# An antibody Fv against a Rhodobacterales DUF1127 protein

The target is a small DUF1127 domain-containing protein from Rhodobacterales, and the binder is an antibody Fv directed at a largely helical patch on it.

Target sequence: MAYTSDLRLAQPRAAETGLVGKLQAIKADLSQRYARYRVFRDTVNDLAILPNSVLADMGLNRSQIRSVAYEYAYGTKK

Starting Fv: VH: QLQLQESGPGLVKPSETLTLTCTVSGGSINRAEYLWVWIRQPPGKGLEWIGHILVIEITRYNPSLKSRVTVSVDTSKNQFSLKLNSVAATDTALYYCARALISDEENGMDIWGQGTLVTVSS VL: QSALTQPASVSGSPGQSITISCTGTSSDIELLEYLSWYQQHPGKAPELMIYKVSNRPSGVSDRFSGSKSGNTASLTISGLQAEDEADYYCSSLASGLNWVFGGGTKLTVL

Predicted starting complex, target first:
């Protein structure tokens, strides 16, 4: 028959080096961006339920919640 | 339903470092409102708080242990860990991990691991 | 010394009410604000019975109640049953986010 595994898998030529790799990299990048946003959003909400006295004992006030959450989600691991 | 499980060596030699890991399952450790806590209980004695960590990397330790203890969190593995340096026979205890919440609605250590016995012996 | 003091033991007969006390021994501000009670049966992990002085988690019998007066919190168990025989610990989050446990109270049901 006129098909071979190699030719029926012609998608490997398009997929082997460039196109599939680029699409997977874009997907991974978008997933990471959404994951970081979720961490930011969830951290803001999680810290918001803490009492003011607990935040103060952590060295924070309520106005710092968003900046701390941003640094945690997007900043360095410090 | 969220569960905690301690893991690590059951026997440690004096002067060495004890390392324990608590694995969180059935939910994510990456919630900033929770304290992830280590507690121990020497045989026949009461509960002693060792330390805790929040995922935004704020830590607090029992002053009596502070010079020897480190608690850390690894959100990618859904785990937090205890490191206790320079152990002695008095560090022999049942070690628990727990989750604590502090809010106007709820507080306290509402979820505990089953505990793991660590014996310090030559 | 713990900043929270409990009696070493208490006892009661089935059907009676008993009270376990937990007294702050320092001037730590709000030591009792986040006070919780834990029950520990032999060989088992502690279980949260009361939080924020007087609240019961879902699943905890209404025979267990908590209160405070001054610098003393109390756990009251009404209708005492054999299954209530256990060790009881109070605990609180002191200033600076430091947890404190009381020394524990052994409850014996006679």
């Amino acid at each position: 028959m006129a098909y071979t595994s190699d030719l029926r898998l012609a998608q490997p030529r398009a997929a082997e080096t460039g196109l599939v790799g680029k699409l997977q990299a874009i997907k991974a990048d978008l997933s990471q961006r959404y994951a970081r946003y979720r961490v930011f959003r969830d951290t803001v909400n999680d810290l918001a339920i803490l009492p003011n006295s607990v935040l103060a004992d952590m060295g924070l006030n309520r106005s710092q919640i968003r900046s701390v959450a941003y640094e945690y989600a997007y900043g360095t691991k410090k | 339903q969220l569960q905690l499980q301690e893991s690590g060596p059951g026997l440690v030699k004096p002067s060495e470092t004890l390392t324990l890991t608590c694995t969180v399952s059935g939910g994510s450790i990456n919630r900033a409102e929770y304290l992830w806590v280590w507690i121990r209980q020497p045989p026949g004695k009461g509960l002693e708080w060792i330390g805790h960590i929040l995922v935004i990397e704020i830590t607090r330790y029992n002053p009596s242990l502070k010079s020897r203890v480190t608690v850390s969190v690894d959100t990618s593995k859904n785990q937090f860990s205890l490191k206790l340096n320079s152990v002695a026979a008095t560090d022999t205890a049942l070690y628990y991990c727990a989750r604590a919440l502090i809010s106007d609605e709820e507080n306290g250590m509402d979820i505990w691991g089953q505990g793991t016995l660590v014996t310090v012996s030559s | 010394q713990s900043a929270l003091t409990q009696p070493a033991s208490v006892s009661g007969s089935p059907g009676q009410s008993i009270t376990i006390s937990c007294t702050g021994t320092s001037s730590d501000i709000e030591l009792l604000e986040y006070l919780s009670w834990y029950q520990q049966h032999p060989g088992k992990a502690p279980e949260l019975m009361i939080y924020k002085v007087s609240n019961r988690p879902s699943g905890v019998s209404d025979r267990f109640s908590g209160s405070k007066s001054g610098n003393t919190a109390s756990l009251t168990i009404s209708g005492l049953q054999a299954e209530d025989e256990a060790d009881y610990y109070c605990s609180s989050l002191a200033s600076g986010l430091n947890w404190v446990f009381g020394g524990g109270t052994k409850l014996t049901v006679l």

The site combines nonpolar target residues, including L47, I49, L50, M58 and Y72, with the acidic D42, D46 and D57. In the starting complex, CDR-H1 lies beside target D46, CDR-H2 covers target L47, M58 and Y72, and CDR-L3 meets target D57 and M58. Numbering runs sequentially along each chain and follows no antibody scheme.

All structures and binding effects here are computed, and none has been measured in a laboratory. Each round makes one mutation in the parent sequence, meaning the best design up to that point.

## The light-chain loops at target D57

Round 1 is light-chain E30→R, and with this mutation predicted binding to the target rises. The glutamate, in CDR-L1, has no consistent contact with the target. The arginine rests against target S53 and forms a salt bridge with target D57. A long, positive side chain suits an acidic partner, and the gain plausibly comes from the new charge pair, perhaps helped by removing a negative charge from the neighborhood. The mutation becomes part of the parent sequence.

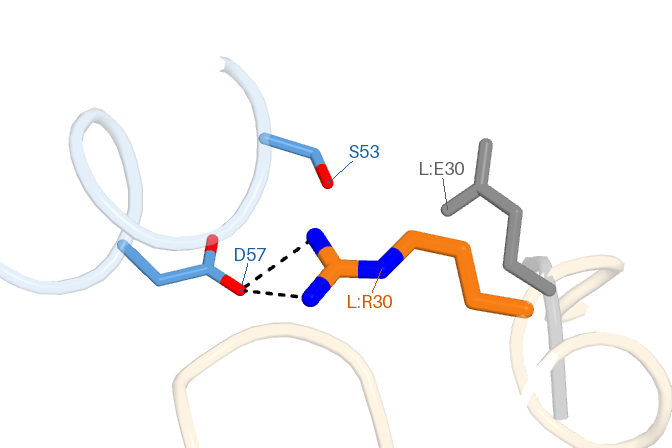
Light-chain E30→R beside target S53 and D57, with the old side chain in gray, the new one in orange and target residues in blue. Here and below, any dashes link polar atoms that lie close in one sampled model; only those that persist from model to model count as bonds in the text.

In round 2, there is reason to expect that light-chain L97→I makes binding weaker. Leucine and isoleucine at this CDR-L3 position both lie against target D57 and M58, so the contacts alone do not explain the difference. Isoleucine branches closer to the backbone and may fit the loop less comfortably, despite having the same size and nonpolar character. The leucine stays.

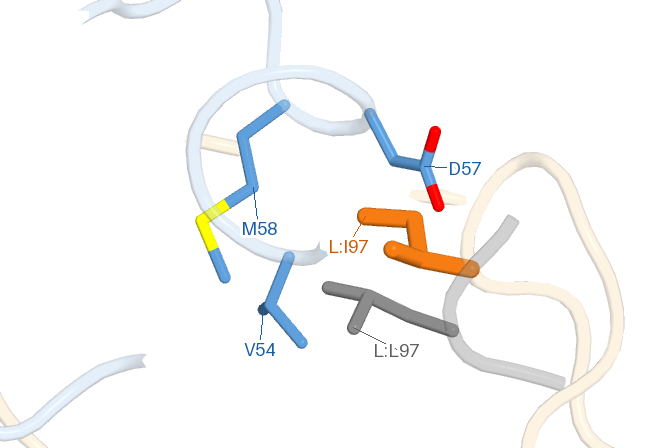
Light-chain L97→I with target V54, D57 and M58.

## CDR-H3, CDR-H2 and the nonpolar surface

Following heavy-chain S103→T in round 3, the Fv is predicted to bind about as tightly as the parent sequence. Both side chains touch target I49 from CDR-H3, and in the variant the neighboring heavy-chain D104 also meets target P51. Neither that contact nor threonine's extra methyl group seems to add much, and serine is retained.

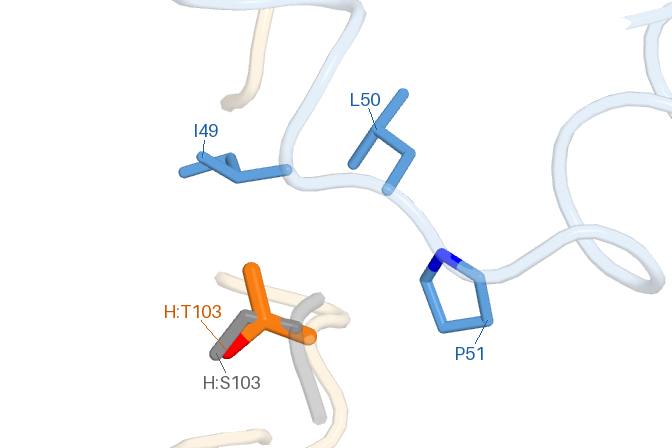
Heavy-chain S103→T with target I49, L50 and P51.

Built into the parent sequence in round 4, heavy-chain I56→Y greatly loosens modelled binding. The isoleucine, in CDR-H2, nestles against target L47 and Y72. Tyrosine keeps the contact with target Y72 but trades L47 for V68, while light-chain L97 comes away from target M58. The larger ring probably cannot occupy the isoleucine's place, and the change on the other chain suggests that accommodating it disturbs the wider interface. The mutation is set aside.

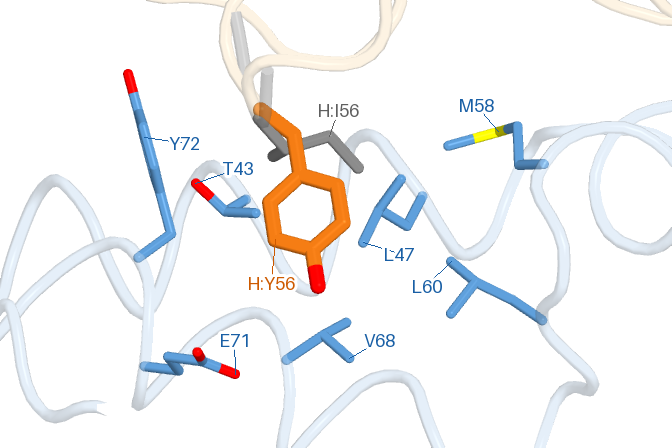
Heavy-chain I56→Y among target residues including L47, M58, V68 and Y72.

The short version for round 5, heavy-chain I56→A: much worse binding is expected. Where isoleucine spans target L47 and Y72, the alanine variant cannot be placed reliably on the target, so there are no new contacts to interpret. A lone methyl group presumably leaves too much of that nonpolar surface uncovered. The parent sequence is unchanged.

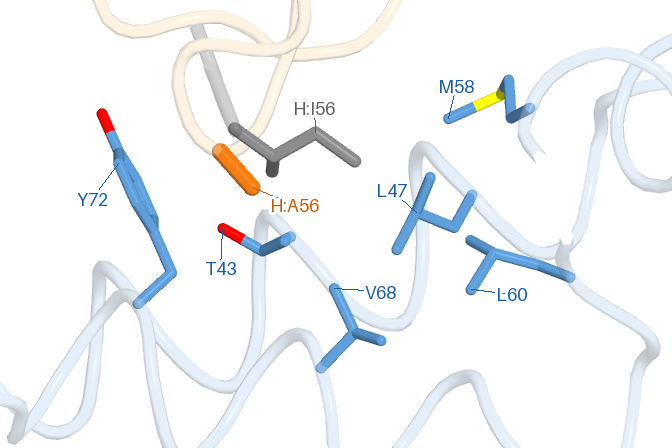
Heavy-chain I56→A among target residues including T43, L47, M58 and Y72.

In round 6, heavy-chain S103→M leaves the Fv about as good a binder in the prediction. Methionine touches target I49, as serine does. Heavy-chain D104 picks up target P51, and heavy-chain A32 loses a contact with target T43. A longer nonpolar side chain can often profit from a nearby isoleucine, but serine, threonine and methionine all fare alike here, which suggests a tolerant position. The parent sequence keeps serine.

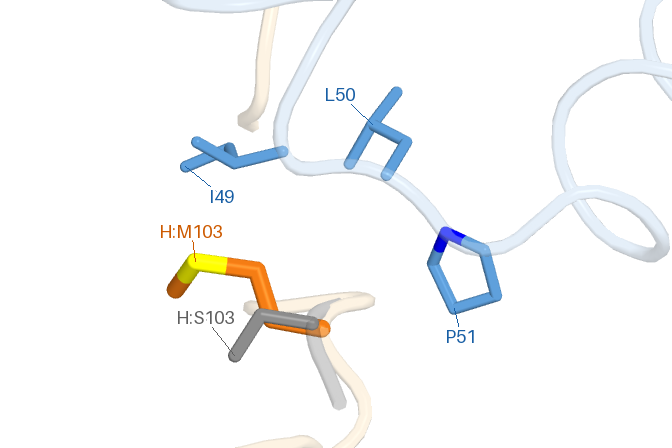
Heavy-chain S103→M with target I49, L50 and P51.

Given heavy-chain I56→S in round 7, computed binding drops sharply. No trustworthy bound arrangement emerges to compare with the isoleucine's hold on target L47 and Y72. Serine is both small and polar, so it would probably leave a gap while bringing a hydroxyl into greasy surroundings. It is not carried forward.

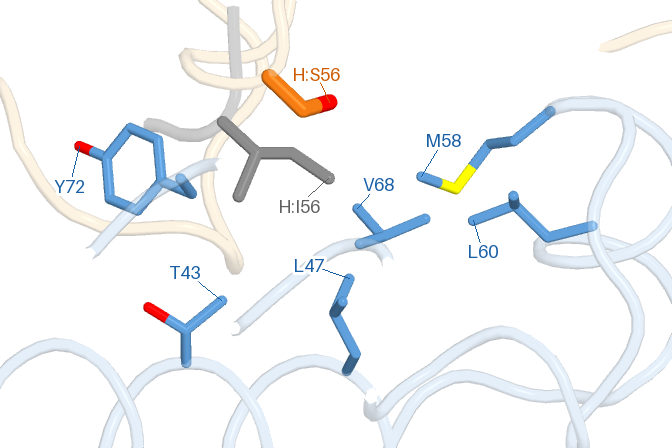
Heavy-chain I56→S among target residues including L47, M58, L60 and Y72.

Round 8 gives reason to expect that heavy-chain I56→R makes binding far weaker. The position of this variant on the target is also uncertain. Arginine has ample length to reach target L47 and Y72, but burying its charge against them would likely be costly. With aromatic, small, polar and charged replacements all faring badly, the reasonable inference is that this spot needs both the shape and the hydrophobicity of isoleucine, which remains in place.

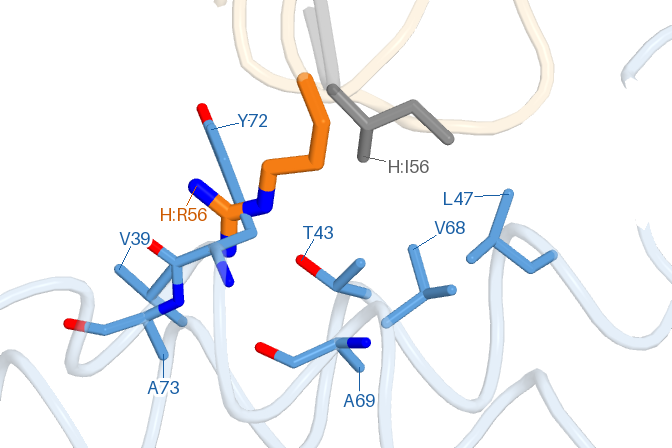
Heavy-chain I56→R, laid onto the parent sequence's pose, with target residues including T43, L47, V68 and Y72.

## CDR-L3, CDR-H1 and the target's aspartates

Round 9, light-chain S95→Y, comes down to a prediction of worse binding. The CDR-L3 serine only grazes target D57, and tyrosine does no more, so the contacts offer no clear cause. The ring adds bulk without finding a partner and may crowd its own loop. Serine stays.

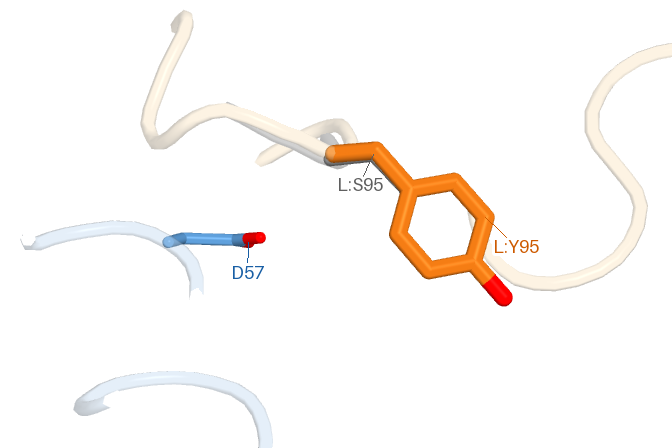
Light-chain S95→Y beside target D57.

In round 10, heavy-chain R31→P leaves the Fv a roughly equal binder by prediction. The CDR-H1 arginine forms a salt bridge with target D46, which proline merely brushes. Heavy-chain N30 also loses its hydrogen bond and packing with target Y72. In return, heavy-chain A32 settles against target D46, and heavy-chain D104 against target P51. The new packing, or a stiffer loop, may offset the losses, or those polar contacts may simply be worth less than they appear. The arginine is retained.

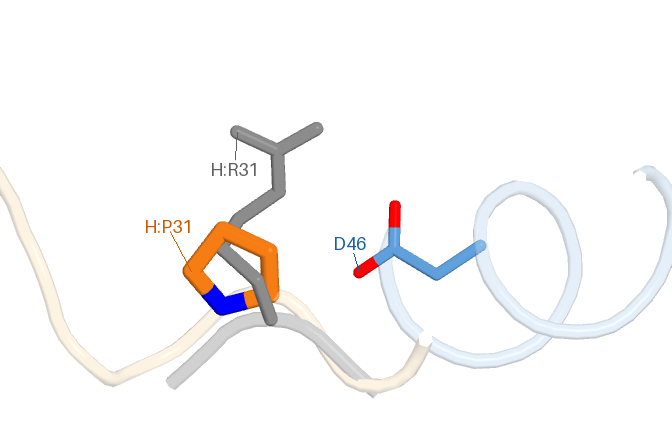
Heavy-chain R31→P beside target D46.

With light-chain W99→I in round 11, predicted binding rises. Neither side chain at this CDR-L3 position makes a lasting contact with the target. The one addition is heavy-chain D104 against target P51, but that also appears in rounds with level outcomes, so it is a poor explanation. The effect may be indirect, with a smaller residue letting the neighboring loops settle differently. The mutation joins light-chain E30→R in the parent sequence.

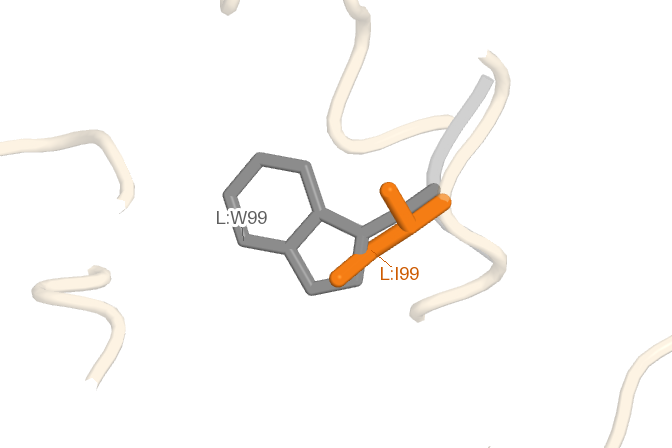
Light-chain W99→I, with no target residue near enough to be drawn.

In round 12, heavy-chain E33→R is expected to make binding stronger. The CDR-H1 glutamate lies against target D46 and I49, which puts two negative charges close together. Arginine keeps both contacts and forms a salt bridge with target D46. Elsewhere, heavy-chain R31 gains a contact with target D42, and heavy-chain I102 loses one with target V54. The likeliest reading is that a repulsion has become an attraction while the local packing survives. This mutation is carried forward too.

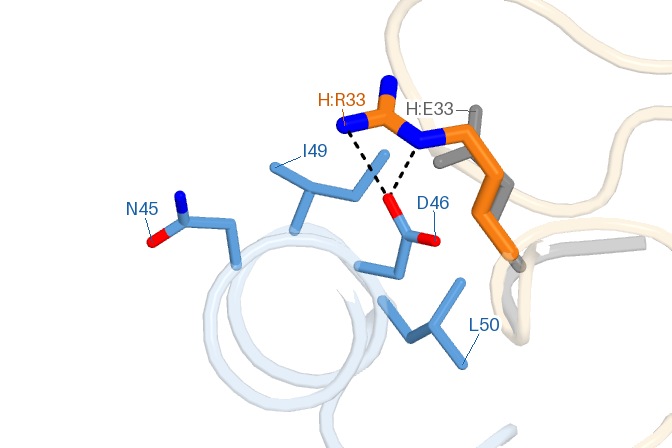
Heavy-chain E33→R with target N45, D46, I49 and L50.

Following light-chain S95→G in round 13, the modelled Fv binds about as tightly as the parent sequence. Glycine, like serine, makes only glancing contact with target D57, so the hydroxyl appears dispensable. Taken with the tyrosine variant, this suggests that staying small matters more here than any particular interaction. The parent sequence keeps serine.

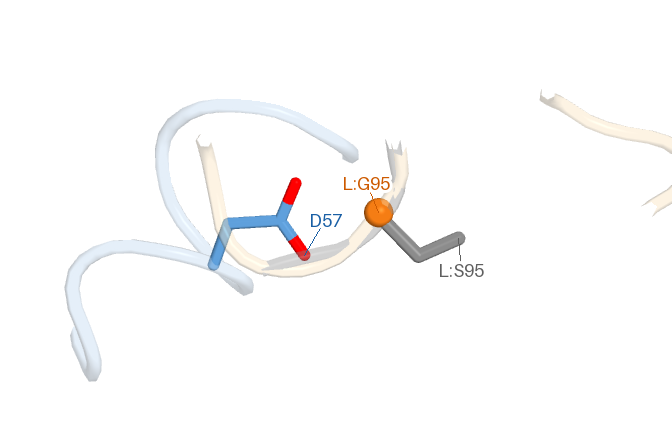
Light-chain S95→G beside target D57.

Introduced in round 14, light-chain G96→H roughly preserves predicted binding. Glycine hydrogen-bonds to target D57 through its backbone, and histidine makes the same bond. A main-chain interaction can survive a change of side chain provided the loop holds its shape, as it apparently does here. The ring gains no contact of its own, and glycine stays.

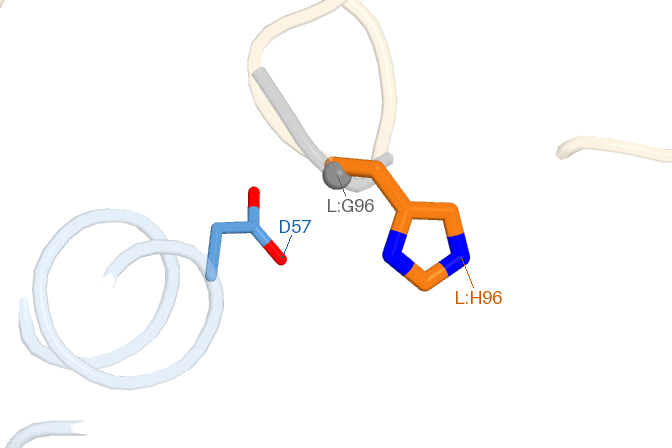
Light-chain G96→H beside target D57.

## CDR-H3 at target L50 and P51

The short version for round 15, heavy-chain I102→H: little change in binding is expected. In the parent sequence the isoleucine leans on target L50, whereas histidine only skims target L50, P51 and V54. Light-chain L97 gains contact with target M58, and heavy-chain D104 leaves target P51. These shifts may cancel, or this nonpolar contact may contribute little in the first place. The isoleucine is kept.

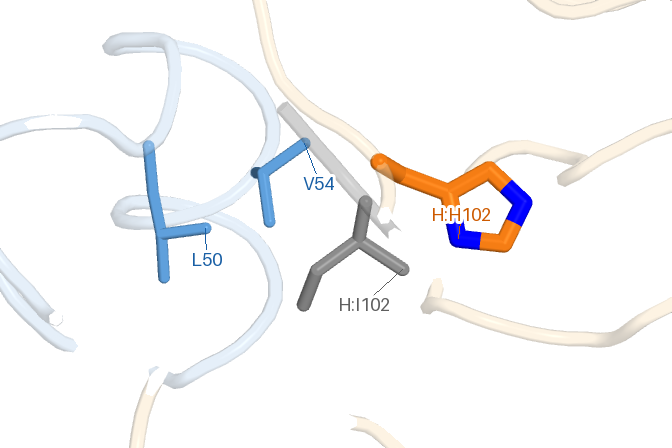
Heavy-chain I102→H with target L50 and V54.

## The interface as a whole

The best design in the series is the round 12 variant, light-chain E30→R/light-chain W99→I/heavy-chain E33→R, which is predicted to bind far better than the starting Fv. Its interface is modelled with confidence.

Final Fv: VH: QLQLQESGPGLVKPSETLTLTCTVSGGSINRARYLWVWIRQPPGKGLEWIGHILVIEITRYNPSLKSRVTVSVDTSKNQFSLKLNSVAATDTALYYCARALISDEENGMDIWGQGTLVTVSS VL: QSALTQPASVSGSPGQSITISCTGTSSDIRLLEYLSWYQQHPGKAPELMIYKVSNRPSGVSDRFSGSKSGNTASLTISGLQAEDEADYYCSSLASGLNIVFGGGTKLTVL

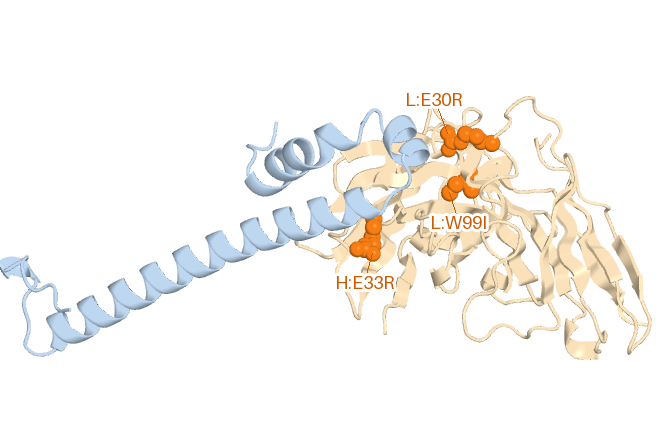
The whole final complex, with the target in pale blue, the Fv in pale orange and the side chains that differ from the start as orange spheres.

The predictions favor a closely fitted nonpolar center with positive charges on either side. At the center, heavy-chain I56 lies against target L47 and Y72 and is the most sensitive position tested. Around it, heavy-chain L54 and I58 cover target M58, and heavy-chain V55 and N30 meet target Y72, although none of these four is mutated in the series.

On the flanks, arginine is favored over glutamate at heavy-chain 33, facing target D46, and at light-chain 30, facing target D57. Hydrogen bonds involving the main chain accompany those pairs, from heavy-chain A32 to target D46 and from light-chain G96 and heavy-chain R60 to target D57. In CDR-L3, the predictions prefer a small residue at light-chain 95, leucine over isoleucine at 97, and isoleucine over tryptophan at 99. Heavy-chain 31, 102 and 103 and light-chain 96 tolerate the replacements tried without benefiting from them.

The predictions argue against acidic side chains near the target's aspartates, a bulky ring at light-chain 95 and, above all, a tiny, polar, charged or oversized residue at heavy-chain 56.